# Design review: a minibinder for the mycofactocin system transcriptional regulator

A phenylalanine set among arginines distinguishes this site on the mycofactocin system transcriptional regulator from Actinomycetes. An 89-residue minibinder faces it, mainly with its second and third helices. All structures and binding outcomes here are computed, with none measured in a laboratory.

Target sequence: MKTTADSDRATGGGAARPRTGRAKATTAAELERIGLDLFVARGFDAVTVDDIASAAGIGRRTFFRYYASKNDLPWGDFDGLLRGMRENLDAIPEDVPLAAALRQAIIDFNAFPASDMAHHRRRMRVLLESQTLVAHSALRYADWRRVVSDFSASRLALHPDHVLPNVIGRVCLAISLASYEQWLHDEKADLPTLIAAGFKGLGAIFAAHDEEVTRAHEDA

Starting binder: GLEDAIKRALQSPELDDDERERLSFLLEIVQEDPGNPDLDNEAVDLFAHNVEMRKGIGRPVTPIQKKILRAFLPWADAEVAARARALLQ

Backbone model:
Amino acid sequence: MKTTADSDRATGGGAARPRTGRAKATTAAELERIGLDLFVARGFDAVTVDDIASAAGIGRRTFFRYYASKNDLPWGDFDGLLRGMRENLDAIPEDVPLAAALRQAIIDFNAFPASDMAHHRRRMRVLLESQTLVAHSALRYADWRRVVSDFSASRLALHPDHVLPNVIGRVCLAISLASYEQWLHDEKADLPTLIAAGFKGLGAIFAAHDEEVTRAHEDA
Amino acid sequence: GLEDAIKRALQSPELDDDERERLSFLLEIVQEDPGNPDLDNEAVDLFAHNVEMRKGIGRPVTPIQKKILRAFLPWADAEVAARARALLQ
């Protein structure tokens, strides 16, 4: 005896089917929306898989076909986004300076249509403010940093495990997360502007340091 | 049977809350018709599928997950067993 609850996997860009049968085939994205609404309303830890499944009009069998855990739900298709960032970086001409290439690719990675911004704010609030999700975030952030460090190592002709590409990856993530922290608490803030300001500010600080060191050598 | 293997897995102190919830749900599946090999196979398939999803996002298969997969293997058909064995590598 076999359940027929499996097959609610979203088919994304396909034409909408009639409401009978496969009308809920976009359930992965809908589950994310429903789950995030519940997490915001009740707190992440208080919401069960059964709560999300019930709110979506599906069973737990169907939920577990899309997500192994409610912890995975706010991330959506993060691997797909990372593949896109890697492709965008690889497409940047070699004559674009490394810092400019990274800045643009990171801004693009975090770009969403205006109609999606409220949803993305909810996602990032849940991801950054839930202790449970922060504890689970390390591997995903490591994957994100690896996209940056691999690209940086290639541009610098260094091994990917060299300290410099790894530092660059961590700095880029820090700029991104600090930008999100301010963006979440300032409804008027523009996320691309915050990210660009982080790159510009750090660049100016390091350039000023180089000027001081150069001047000191000349005066000695 | 598989029901007993699931009950033994639920005794492990190494399970986090999400893994415990999944295993409790698998127990419900097999208890719908105890001893039914189709339900046993479905439960193993769902467990292996969930481990694959986590591996696909860079989460290594954990020692407790490997222990559970090994305990579940006898109750899976050939296709599901091959899937589970690939995760044990």

Each mutant is built on the incumbent, the best design so far, and judged against it.

## The arginine patch and its surroundings

D45Y probably impairs binding severely. On helix 3, the binder's D45 forms a salt bridge with target R65, whereas the tyrosine mutant has no reliably predicted placement. Lost charge, added bulk or both may be responsible. The starting design remains the incumbent.

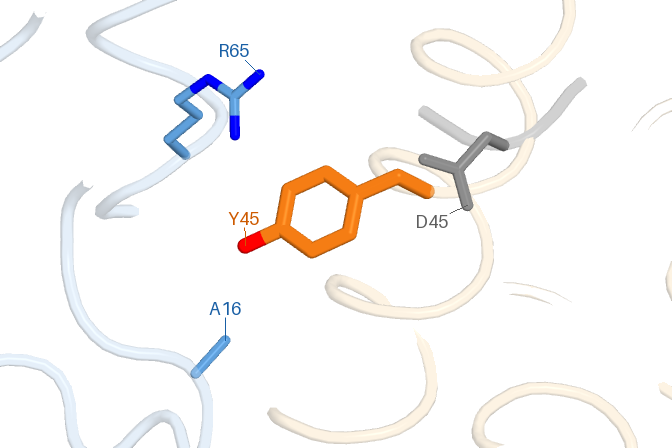
D45Y near target A16 and R65, with the old side chain gray, the new one orange and target residues blue. In every panel, a dashed line is a polar contact in that particular model; a bond that most other predictions lack is treated as absent in the text.

Owing to E28W, the modelled complex weakens sharply. Binder E28, on helix 2, pairs with target R60; with tryptophan there, no dependable binding arrangement emerges. An aromatic ring can stack against arginine, but here it seems a poor substitute for an opposite charge. E28 stays.

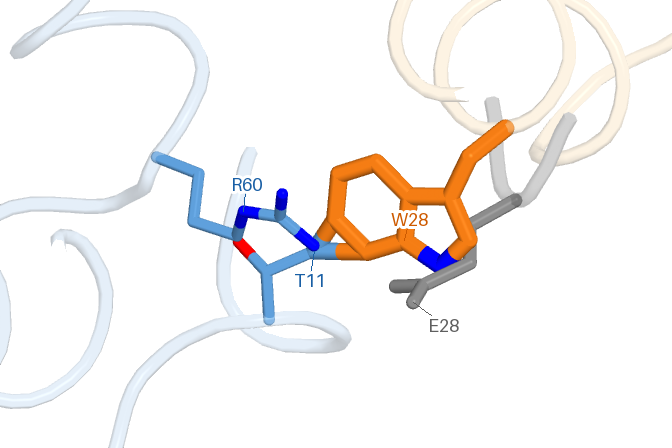
E28W with target T11 and R60.

The predicted effect of H49E, I57R and V80T together is strongly negative. On binder helix 3, H49 lies against target R65 and hydrogen-bonds to its backbone, while I57 touches target D79. Binder V80, on helix 5, has no consistent target contact. Both new charges look complementary to their neighbours, yet the mutant cannot be placed with confidence. No single swap can be blamed, and none is kept.

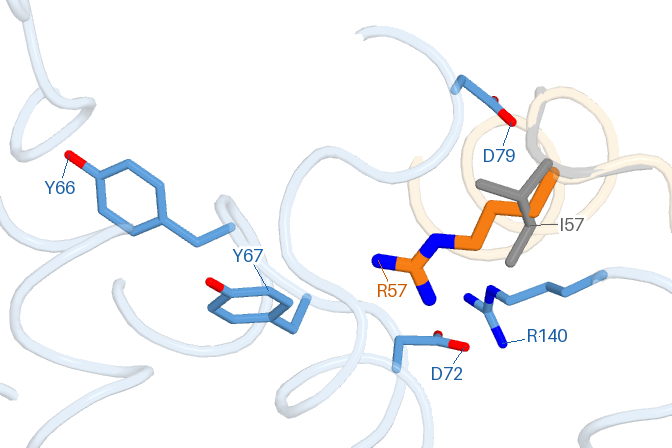
I57R, laid onto the earlier design's pose, among target Y66, Y67, D72, D79 and R140.

With E32D, binding to the target drops steeply, per the model. Binder E32 reaches from helix 2 to form a salt bridge with target R61. Aspartate keeps the charge but is one methylene shorter, and the mutant's position on the target becomes uncertain. Reach appears to matter, and the glutamate is retained.

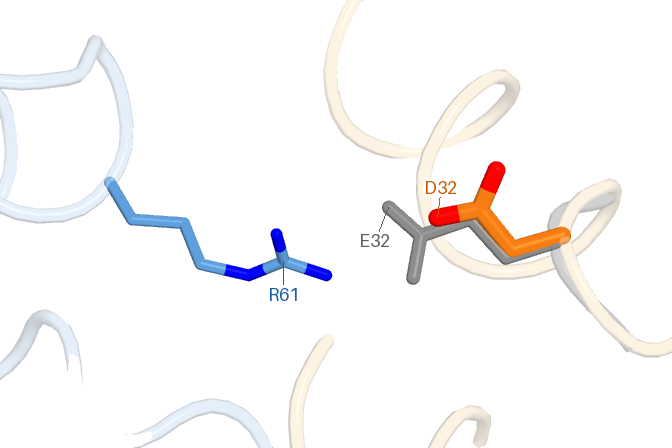
E32D, laid onto the earlier design's pose, beside target R61.

## The loop after helix 3

The R59Y mutant should bind far more tightly than the incumbent, by prediction. In the binder's loop, R59 rests on target L139 but brings its positive charge close to target R140. Tyrosine keeps the L139 contact and adds a hydrogen bond to the backbone of target H136; binder R54 also settles against target D72. Relief of charge repulsion is a plausible cause, perhaps helped by the new contacts. This mutant becomes the incumbent.

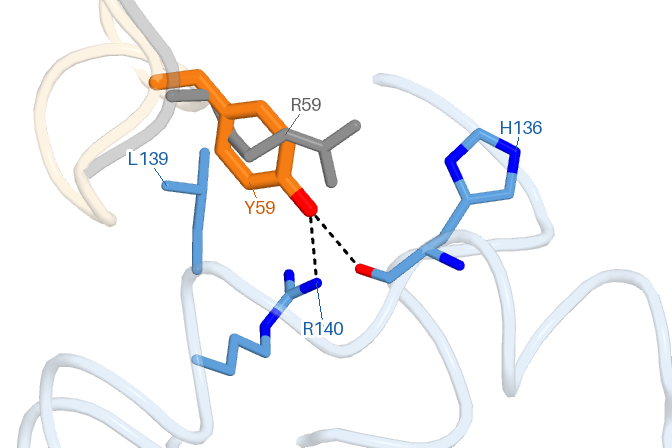
R59Y with target H136, L139 and R140.

## The helical face over target F64 and R61

What R22W does, basically, is reduce predicted binding drastically. Binder R22, on helix 2, lies across target F64 and A68 and hydrogen-bonds to the A68 backbone. The mutant finds no convincing fit, possibly because a broad, rigid ring cannot occupy the space that a flexible arginine does. The swap is dropped.

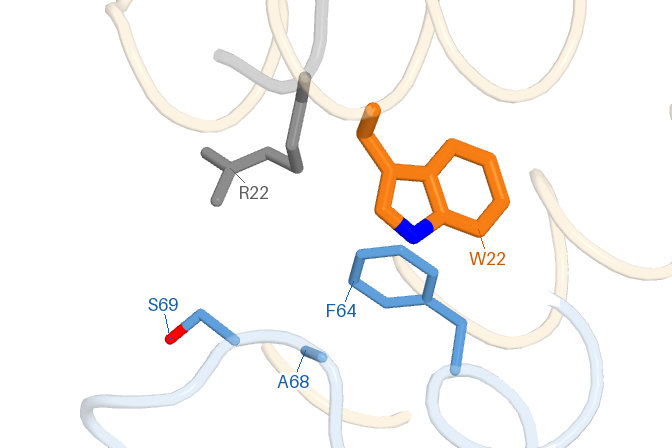
R22W beside target F64, A68 and S69.

I29V probably makes no real difference to modelled binding. Either side chain on binder helix 2 leans against target R61, so the extra carbon seems dispensable. Binder Y59 loses its hydrogen bond to target H136, which suggests that this bond is not the tyrosine's main benefit. The incumbent keeps I29.

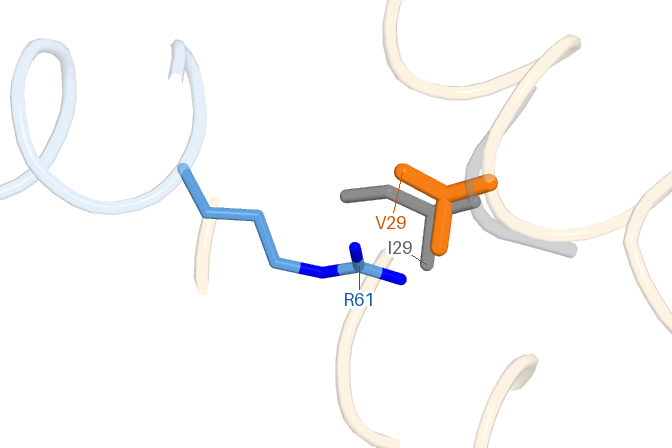
I29V next to target R61.

Owing to F25E, the complex is expected to weaken greatly. Binder F25, on helix 2, nestles among target R60, R61 and F64, while glutamate leaves the binding geometry unresolved. Although the arginines might seem to invite an acid, this position likely needs a nonpolar group against their carbon stems and the phenyl ring. The incumbent stands.

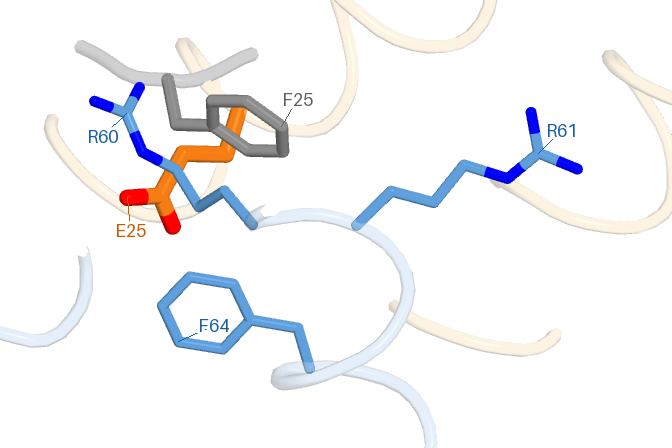
F25E among target R60, R61 and F64.

The computed effect of E42L, L46Y and H49E, all on binder helix 3, is heavily negative. In the incumbent, E42 forms a salt bridge with target R61, L46 covers target F64 and R65, and H49 hydrogen-bonds to the R65 backbone. The mutant has no trustworthy pose, and all three swaps are set aside. H49E appears in both triple mutants so far, which makes it suspect without isolating its effect.

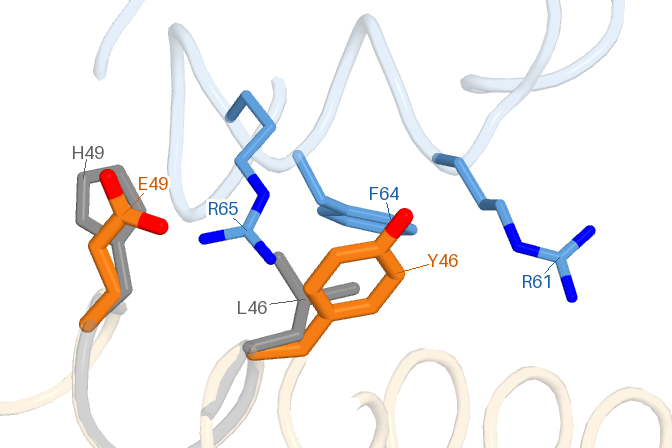
L46Y and H49E, laid onto the earlier design's pose, with target R61, F64 and R65.

## Where helix 3 meets the loop

With G58L, binding falls, per the model. Glycine in this binder loop only grazes target L139 and D143. Leucine contacts target R146 and makes a backbone hydrogen bond to D143, while binder Y59 loses its bond to target H136. These contacts do not readily explain the decline; the loop may prefer a shape that glycine adopts more easily. G58 stays.

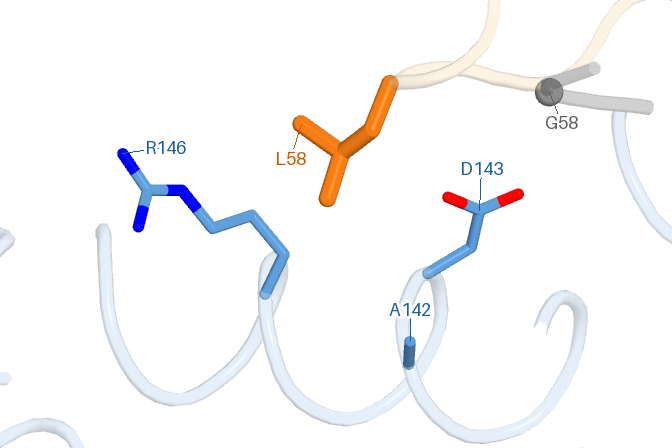
G58L with target A142, D143 and R146, the old binder laid onto the new pose.

The R54N mutant is predicted to bind about as well as the incumbent. Binder R54, on helix 3, touches target A68 and forms a salt bridge with target D72. The shorter asparagine scarcely reaches either, and binder M53 loses contact with A68. That salt bridge apparently contributes little, but the swap offers no gain and is not adopted.

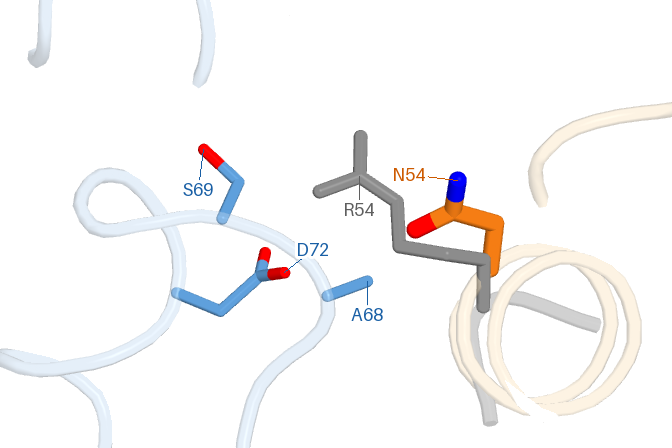
R54N near target A68, S69 and D72.

What G56P does is leave computed binding much as it was. Both residues, near the end of binder helix 3, merely brush target D79, though binder R54 stops packing against target D72. Proline usually disrupts helices and may be tolerated because this one is about to end. The incumbent keeps glycine.

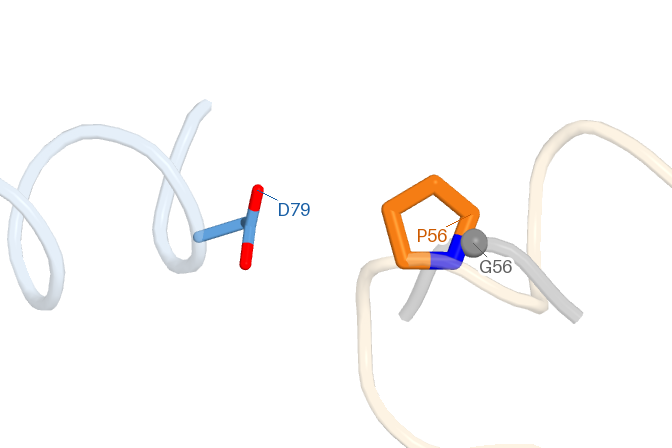
G56P beside target D79.

## Around target R60, F64 and A68

R22I probably improves binding, according to the prediction. Isoleucine on binder helix 2 keeps the contact with target F64 but gives up those with A68. Binder E21 now meets F64 too, binder N50 shifts its hydrogen bond from the F64 backbone to that of A68, and binder R54 stops packing against target A68 and D72. Given the tryptophan result, a compact nonpolar side chain seems to suit this spot, perhaps by letting its neighbours settle. R22I joins the incumbent.

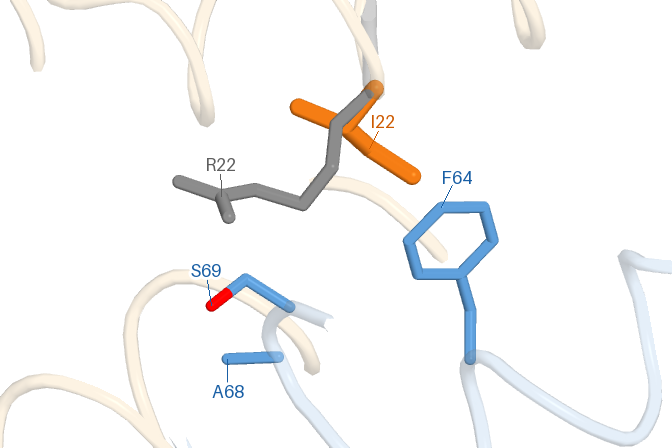
R22I with target F64, A68 and S69.

Owing to L46V, the predicted complex weakens. Leucine reaches from binder helix 3 to target F64, whereas valine makes no lasting contact, and binder E21 also slips off that ring. Valine is likely too short to span the gap, so L46 is retained.

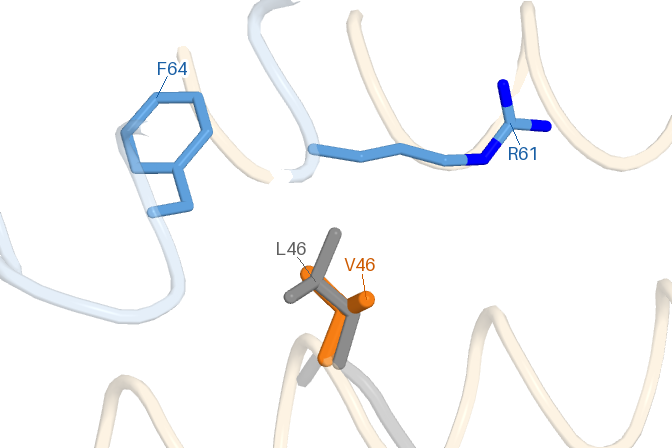
L46V near target R61 and F64.

The modelled effect of F25V, A48V and N50W together is positive. On binder helix 2, V25 touches target R60, R61 and F64, as phenylalanine does. On helix 3, W50 preserves asparagine's packing and hydrogen bond to the backbone at target A68, while position 48 has no steady contact either way.

The contact changes lie elsewhere. Binder E21 gains a salt bridge and binder S24 a hydrogen bond with target R60, and binder L46 meets target R61. Binder D18 loses its packing against target S69 and its bond to target N71, and binder E42 loses its packing against R61. The helices may seat better overall, but no swap can be credited alone. All three carry forward.

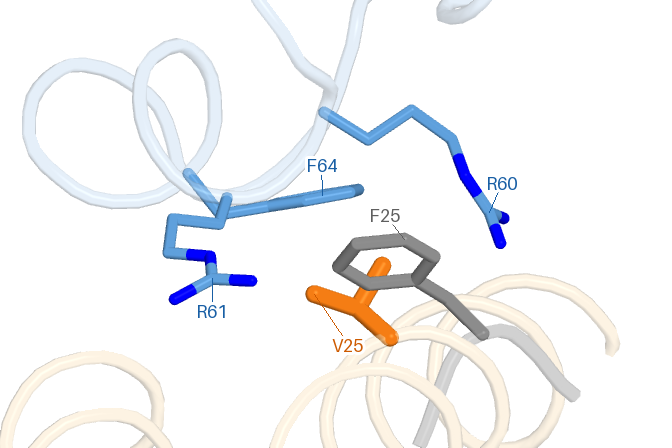
F25V among target R60, R61 and F64.

With I29L, binding holds steady, per the model. Leucine on binder helix 2 rests against target R61 just as isoleucine does. Taken with the valine result, this suggests that the position tolerates several aliphatic shapes. I29 remains.

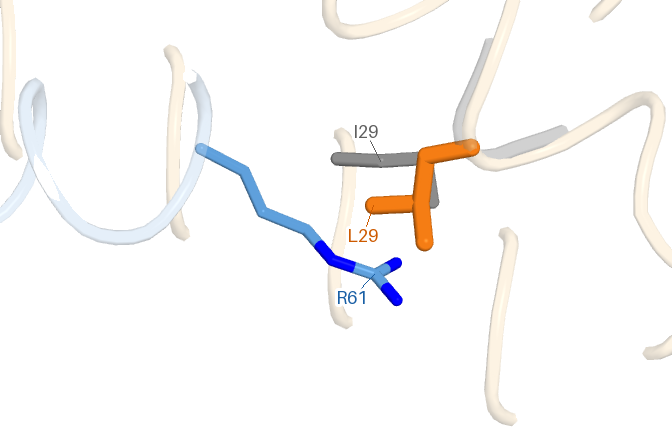
I29L next to target R61.

The mutant combining E21Y, E32D and M53V is expected to bind far less tightly than the incumbent. On binder helix 2, Y21 keeps contact with target V49 and F64 and hydrogen-bonds to target D50 and R60, but forfeits the R60 salt bridge. Binder D32 loses hold of target R61. On helix 3, M53 spans target R65, Y66, Y67 and A68, whereas V53 reaches only A68, which binder R54 also touches again. E32D is a likely contributor given its earlier result alone, though the other swaps may add to the loss. None is kept.

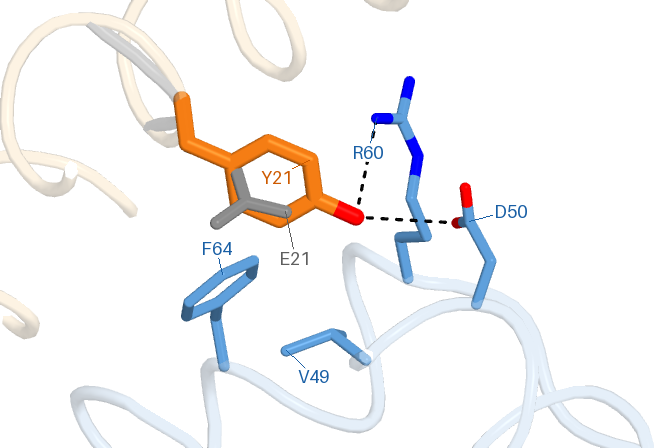
E21Y with target V49, D50, R60 and F64, the old binder laid onto the new pose.

## The whole interface

The best design overall carries R22I, F25V, A48V, N50W and R59Y. Its interface is confidently modelled, and its predicted binding is far better than the starting design's.

Final binder: GLEDAIKRALQSPELDDDEREILSVLLEIVQEDPGNPDLDNEAVDLFVHWVEMRKGIGYPVTPIQKKILRAFLPWADAEVAARARALLQ

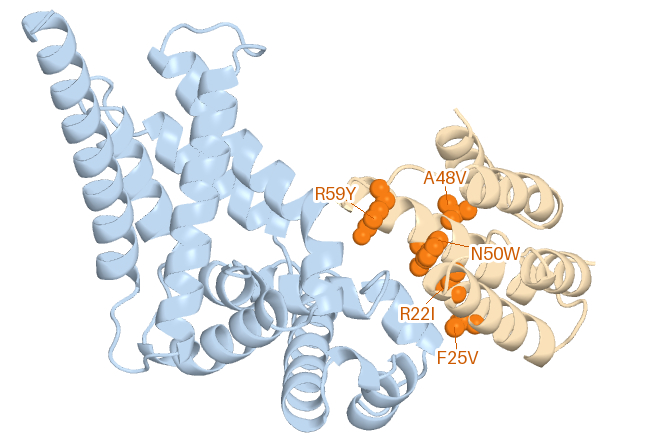
The final complex, with the target pale blue, the binder pale orange and side chains that differ from the start as orange spheres.

The predictions favor a nonpolar centre over target F64 and the neighbouring arginine stems, supplied by binder I22, V25, I29 and L46. Position 22 suits a compact side chain, 46 appears to need leucine's reach, and 29 accepts valine, isoleucine or leucine. Binder H49, W50 and M53 extend the interface along target R65 to A68 through packing and hydrogen bonds to the backbone, though none is tested alone.

Around that centre, the predictions favor acids that reach the target's arginines: binder E21 and E28 for R60, E32 for R61, and E42 for R61 and R65. Binder D45 is also worth keeping, although its salt bridge is absent from the final interface. In the binder loop, they favor glycine at 58 and a neutral tyrosine at 59 against target L139, while nearby 54 and 56 each tolerate the swap tried.

On the binder, the predictions argue against a positive charge at 59 near target R140, an acid at 25, tryptophan at 22, shorter side chains at 32 or 46, and aromatics in place of the acids at 28 and 45.